Mutating a nanobody against the phosphocarrier protein HPr

The nanobody covers a patch of Synechococcales HPr formed by two helical stretches and their neighboring loops. The surface mixes leucine, alanine and phenylalanine side chains with serines and an aspartate, and the binder meets it with CDR2 and CDR3.

Target sequence: MTLTRTVRLSADNGLHARPAVRVTQLVRSFCCAVEISLDAAGPWIDAGSIVKLMAGRLLPGSLVHLRATGTDAEAALTALVSLLGDGPSEGESPSNASGH

Starting nanobody: EVQLQASGGGLVQAGGSLRLSCAASGRTDSIITMAWFRQAPGKEREFVTAIWWEFGATSYTDSVKGRFTISRDNAKNTVYLEMNSLKPEDTAVYYCATAGTYGPRGVRSSESYDYWGQGTQVTVSS

Predicted structure:
Amino acid sequence: MTLTRTVRLSADNGLHARPAVRVTQLVRSFCCAVEISLDAAGPWIDAGSIVKLMAGRLLPGSLVHLRATGTDAEAALTALVSLLGDGPSEGESPSNASGH
Amino acid sequence: EVQLQASGGGLVQAGGSLRLSCAASGRTDSIITMAWFRQAPGKEREFVTAIWWEFGATSYTDSVKGRFTISRDNAKNTVYLEMNSLKPEDTAVYYCATAGTYGPRGVRSSESYDYWGQGTQVTVSS
């Protein structure tokens, strides 16, 4: 089951060294695979890899797409939207109503 | 250091319900995750459920999904395990555990946890 979300990276949350460590540690704590992309069509970056995250040049203010597959997918996406964003906006809803 | 006190176990018939509690004391400001594990006689200790403290996100082993619910009370530094539709195979000593890091092995591994409660017995009769 694959779930998707979008989130705008906050001004403080470009994915360079220190924030990338926090993201990878969080992602790895869930039983699922998580990927991130600047475009819904990809390319998709393994969010559990600090090297790949830093190479992705995901700048503050970017709108990013998250997708997760596995047992903890919903929990992982909920936590990541909270960690990465400025807070949920009422205009941004999860794309998944039925578990995708 | 963190001290954990688990309680709420008991004997219940199949189909019944129990609520376990795990109260944390000591340096509770360092809690990042809390989890429940269980160990049945003759078996290895196994993961049941965890909660990511900051986010309220939760994870469950497959055999308990839909039947068990973990929750937290931040003001009391306490987690609860609501166990419904109990089955004889849920019989075990239930342990709570906590960690101040996510750990490289994730929340489902007992090796990720630094502090453990003494456990509470849950017995489910047919």

All structures and outcomes here come from computation, and no affinity has been measured. Residues are numbered sequentially along each chain, without an antibody scheme. Mutations are always in the binder, and each mutant is compared with the parent sequence, the best design up to that point.

The first mutant combines T58V in CDR2, where threonine grazes target A75, with G106P in CDR3, where glycine grazes target R28 and S29. It comes out ahead in the prediction and becomes the parent sequence. Both positions still make only glancing contact, but binder R108 gains target T71, and binder W52 trades packing on target S29 for A75. Proline may stiffen the loop, though neither mutation is tested alone.

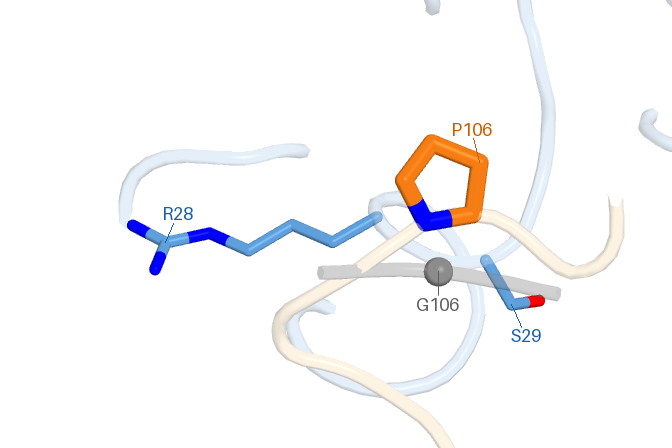
G106P near target R28 and S29, with the old side chain gray, the new one orange and target residues blue. Only one of the repeated predictions is pictured each time, with dashes for its possible hydrogen bonds; the text goes by what most predictions agree on, which may be fewer bonds.

W52I and V107Y come next. The tryptophan hydrogen-bonds to target S29 and packs on F30 and A75, while the valine pairs its backbone with that of S29. The calculation strongly disfavors this mutant, and it cannot be placed reliably on the target. Isoleucine lacks the indole's hydrogen-bond donor and tyrosine may crowd the backbone pairing, so either could be responsible.

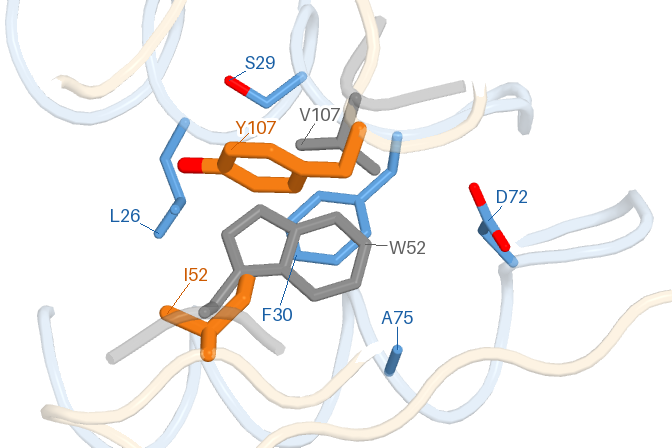
W52I and V107Y with target L26, S29, F30, D72 and A75.

T33V in CDR1 and S110P in CDR3 replace residues with no stable target contact. The pair is expected to enhance affinity and is carried forward. Neither new residue engages HPr, but binder P106 now packs on target C31, suggesting an indirect effect on loop shape.

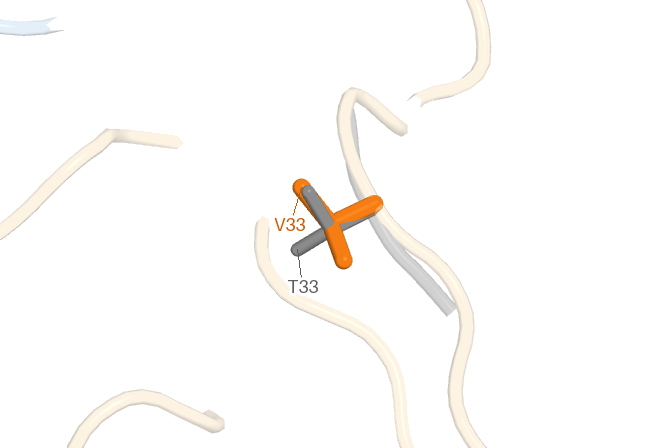
T33V, with no target residue near enough to draw.

Y113L changes another CDR3 residue that stays off the target. By the model, this mutant is more likely to bind, and it becomes the parent sequence. The leucine makes no steady contact either, yet binder P106 adds packing on target F30 and binder R108 on target D72, while binder W52 loses target A75. CDR3 may be settling more snugly.

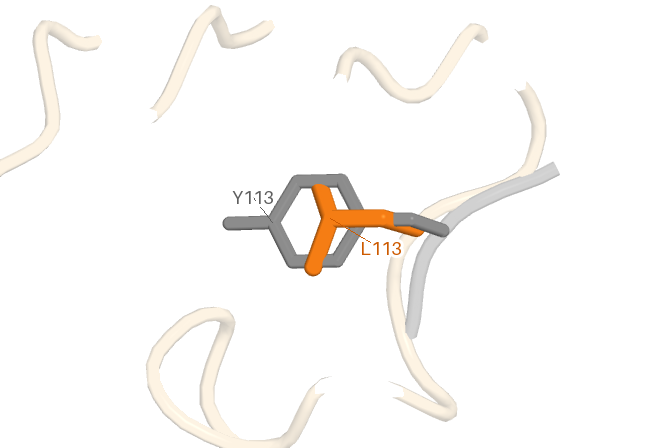
Y113L, with no target residue close by.

F55Y is paired with R108K. The CDR2 phenylalanine lies on target L26, A79, S82 and L83; the CDR3 arginine packs on target C31, T71 and D72 and forms a salt bridge with D72. The mutant falls far behind in the prediction. Tyrosine keeps the ring's partners, and lysine keeps C31 and the salt bridge while hydrogen-bonding to T71. Lysine packs less widely, however, and binder E54 loses a salt bridge to target R22. This pair cannot show which change costs more.

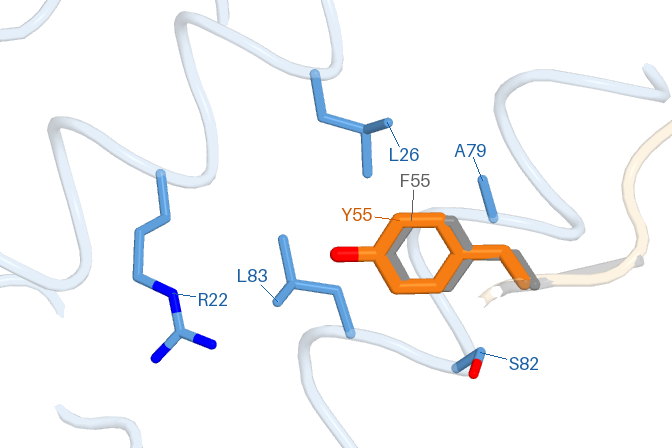
F55Y among target R22, L26, A79, S82 and L83.

Y102R and P106Y alter two CDR3 residues, a tyrosine resting on target Q25, L26 and S29 and a proline resting on target F30 and C31. Together they are expected to reduce affinity sharply. The arginine finds no steady partner, the new tyrosine keeps only C31, and binder R108 stops packing on target D72. Lost packing at either position could explain it.

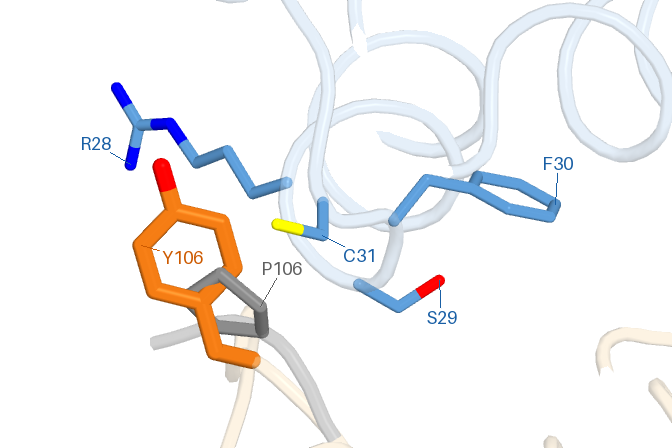
P106Y beside target R28, S29, F30 and C31.

P106E alone replaces the proline that sits on target F30 and C31. The model makes this mutant much less likely to bind. Glutamate keeps C31 and adds a backbone hydrogen bond to target R28, but F30 is lost, and binder Y102 slips off target L26 and S29. The compact, rigid proline probably both fits this spot and holds the loop in place.

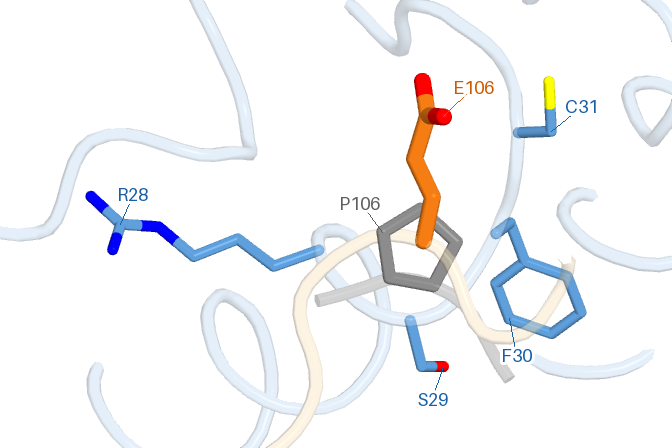
P106E beside target R28, S29, F30 and C31.

R108L puts leucine in place of the arginine that contacts target C31, T71 and D72. It is heavily disfavored by the calculation, with no dependable bound arrangement. Leucine cannot pair with the aspartate's negative charge, which is a likely cause.

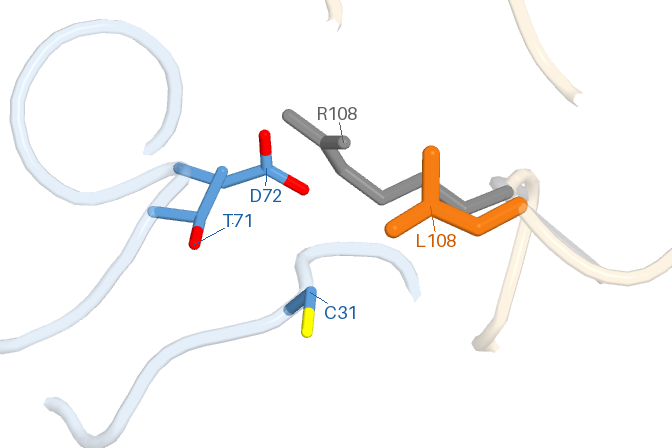
R108L laid onto the earlier pose, with target C31, T71 and D72.

D29S changes a CDR1 residue with no steady target contact, and V58T restores threonine where valine brushes target A75. The prediction is essentially level, so the parent sequence stays. The new serine remains off the target and the threonine still only brushes A75, suggesting that both positions are tolerant.

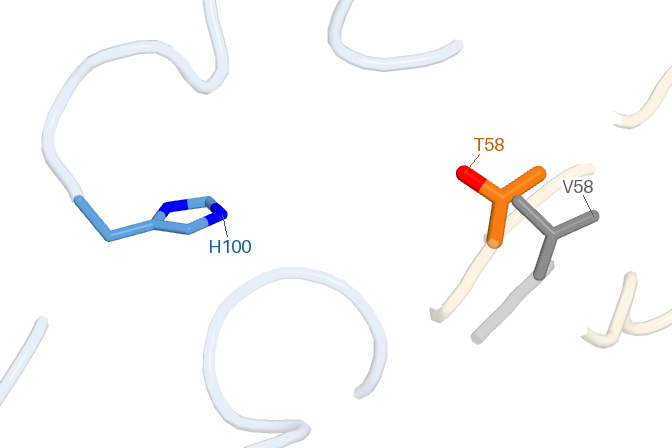
V58T with target H100.

F55K replaces the ring lying on target L26, A79, S82 and L83. A large reduction in affinity is expected. The binder shifts, leaving lysine just skimming target T78, S82 and D86. Binder E54 gives up target R22 for packing on A79 and hydrogen bonds to S82 and the L83 backbone, while binder A57 loses target T78 and binder Y102 loses target Q25. A long, charged side chain seems to fit poorly here.

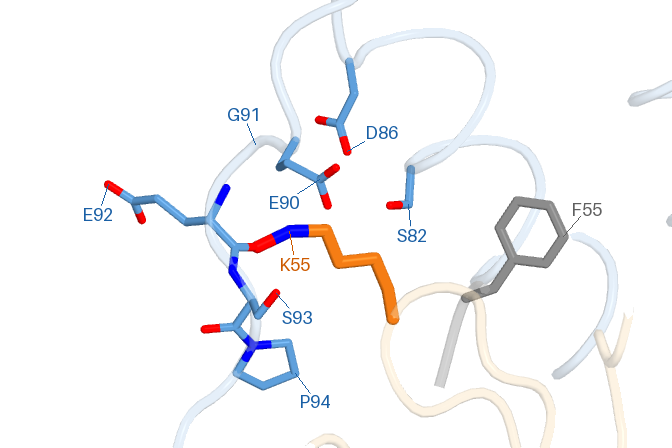
F55K with the old binder laid onto the new pose, showing target S82, D86 and E90 through P94.

Y102H and V107Y change the ring on target Q25, L26 and S29 and the valine that shares a backbone hydrogen bond with S29. The mutant comes out far behind in the prediction, and its position on HPr is uncertain. Both mutants containing V107Y fare badly, but each has a second mutation, so its role is unresolved.

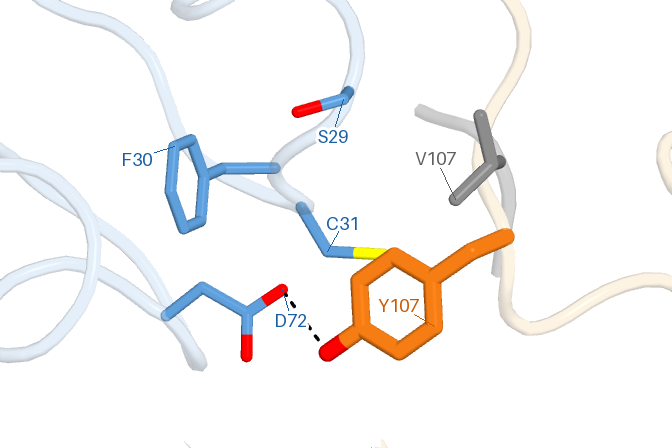
V107Y with target S29, F30, C31 and D72.

Y102K changes only the tyrosine on target Q25, L26 and S29. The calculation disfavors it by a wide margin. Lysine holds no steady contact, and new packing of binder P104 on target R28 does not compensate. A flexible chain probably cannot replace the ring's flat face against the helix.

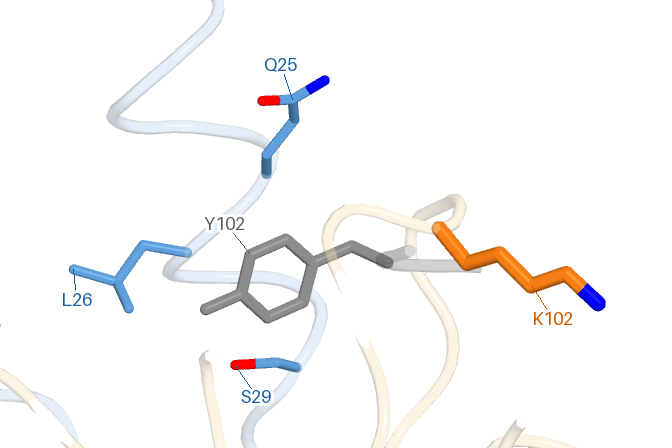
Y102K with target Q25, L26 and S29.

S59Y enlarges the CDR2 serine that hydrogen-bonds to target D72. This mutant is far less likely to bind, by the model, which finds no convincing placement for it. Tyrosine also has a hydroxyl, but may carry it too far out and crowd the aspartate.

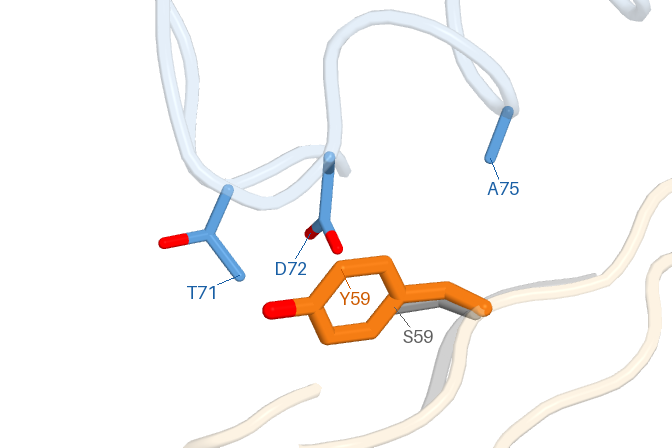
S59Y laid onto the earlier pose, with target T71, D72 and A75.

Y102Q puts a neutral amide where tyrosine meets target Q25, L26 and S29. Affinity is expected to fall steeply. Glutamine loses steady contact as lysine and arginine do, which points to the missing ring more than to positive charge.

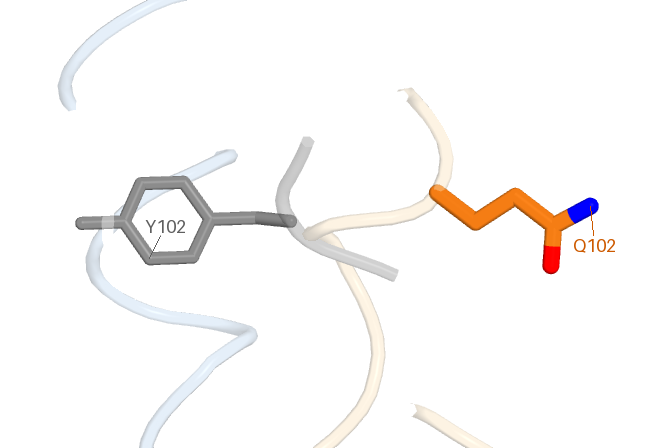
Y102Q with the old binder laid onto the new pose and no target residue near enough to draw.

S59D and Y102W replace the serine bonded to target D72 and the tyrosine on target Q25, L26 and S29. The pair is strongly disfavored by the calculation and yields no trustworthy complex. Aspartate may repel D72 and tryptophan may be too large, so this does not establish whether another aromatic residue could serve at binder position 102.

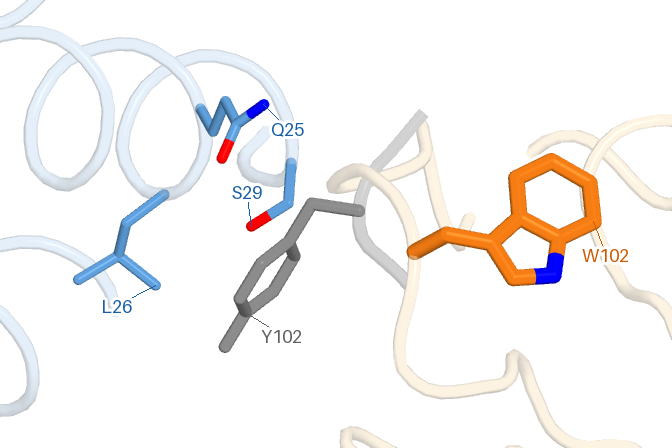
Y102W laid onto the earlier pose, with target Q25, L26 and S29.

R108K is now made alone, at the arginine that packs on target C31, T71 and D72 and pairs with the D72 charge. It lands far behind in the prediction. Lysine retains only C31, and although it forms the salt bridge in the earlier F55Y mutant, it does not here. Positive charge appears insufficient without arginine's reach and broad guanidinium group.

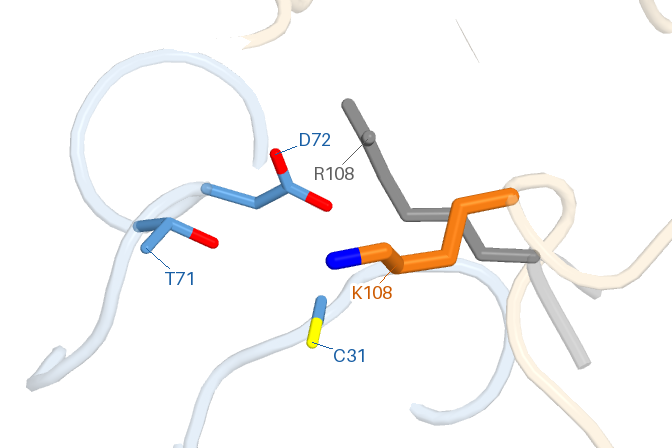
R108K with target C31, T71 and D72.

E111G and S112A trim two CDR3 residues with no steady target contact. Expected affinity is about unchanged, and the parent sequence is retained. The new residues also stay off HPr, so these side chains seem to contribute little.

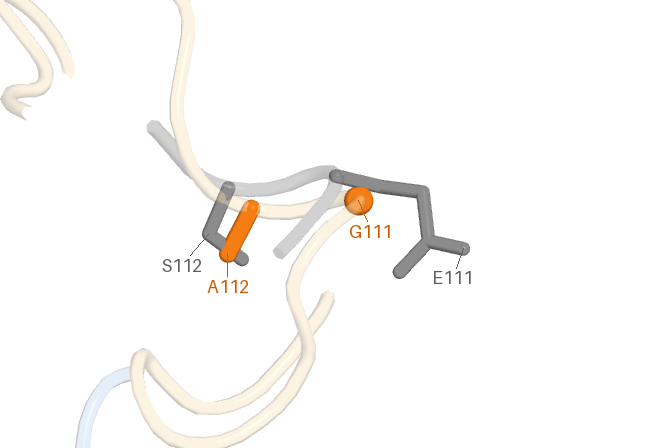
E111G and S112A, with no target residue close enough to show.

F55G removes the ring on target L26, A79, S82 and L83, and G100T changes a CDR3 glycine with no steady target contact. The calculation favors this mutant, making it the new parent sequence. The binder shifts, and the G55 backbone hydrogen-bonds to target S82. Binder E54 leaves target R22 to pack on L26 and A79 and hydrogen-bond to S82, while binder T100 stays off the target. E54 moves similarly in F55K, so that move alone cannot explain the gain. Glycine may allow a closer fit than lysine, but its effect cannot be separated from that of G100T.

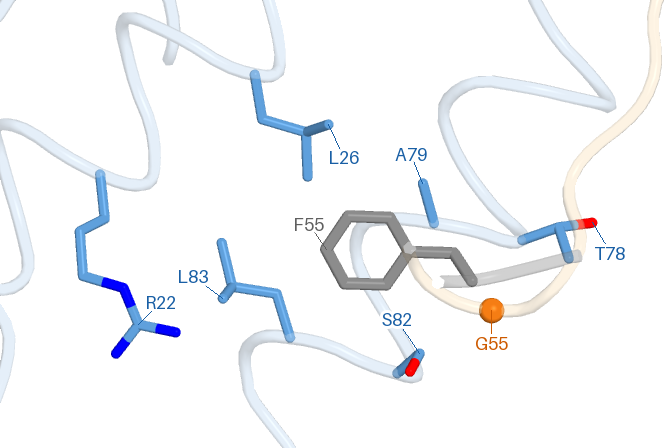
F55G with target R22, L26, T78, A79, S82 and L83.

The best design overall carries T33V, F55G, T58V, G100T, G106P, S110P and Y113L. It comes out far ahead of the start in the prediction, and its interface is modelled with confidence.

Final nanobody: EVQLQASGGGLVQAGGSLRLSCAASGRTDSIIVMAWFRQAPGKEREFVTAIWWEGGAVSYTDSVKGRFTISRDNAKNTVYLEMNSLKPEDTAVYYCATATTYGPRPVRSPESLDYWGQGTQVTVSS

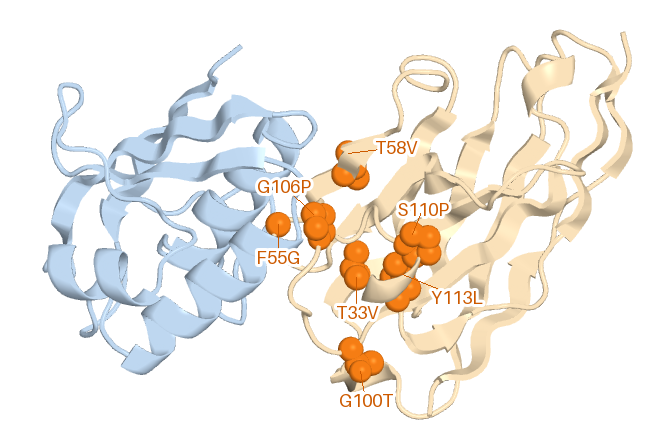
The final complex, with the target pale blue, the binder pale orange and side chains that differ from the start as orange spheres.

At target D72, the predictions favor arginine at binder position 108 for a salt bridge and packing, with a small hydrogen-bond donor, serine, at 59. Along target Q25 to C31, they favor tyrosine at binder 102 against the helix and proline at 106 against F30 and C31. Binder W52 and the V107 backbone supply hydrogen bonds to target S29, though neither residue is varied alone.

The target patch of L26, A79, S82 and L83 accepts binder F55, but the favored design covers it with E54, has glycine at 55 bonding to S82, and tucks A57 against target F30, A75, T78 and A79. Changes away from the interface, such as Y113L, can also improve the prediction. The calculations argue against lysine or leucine at binder 108, flexible polar chains at 102, glutamate at 106, tyrosine at 59 and lysine at 55.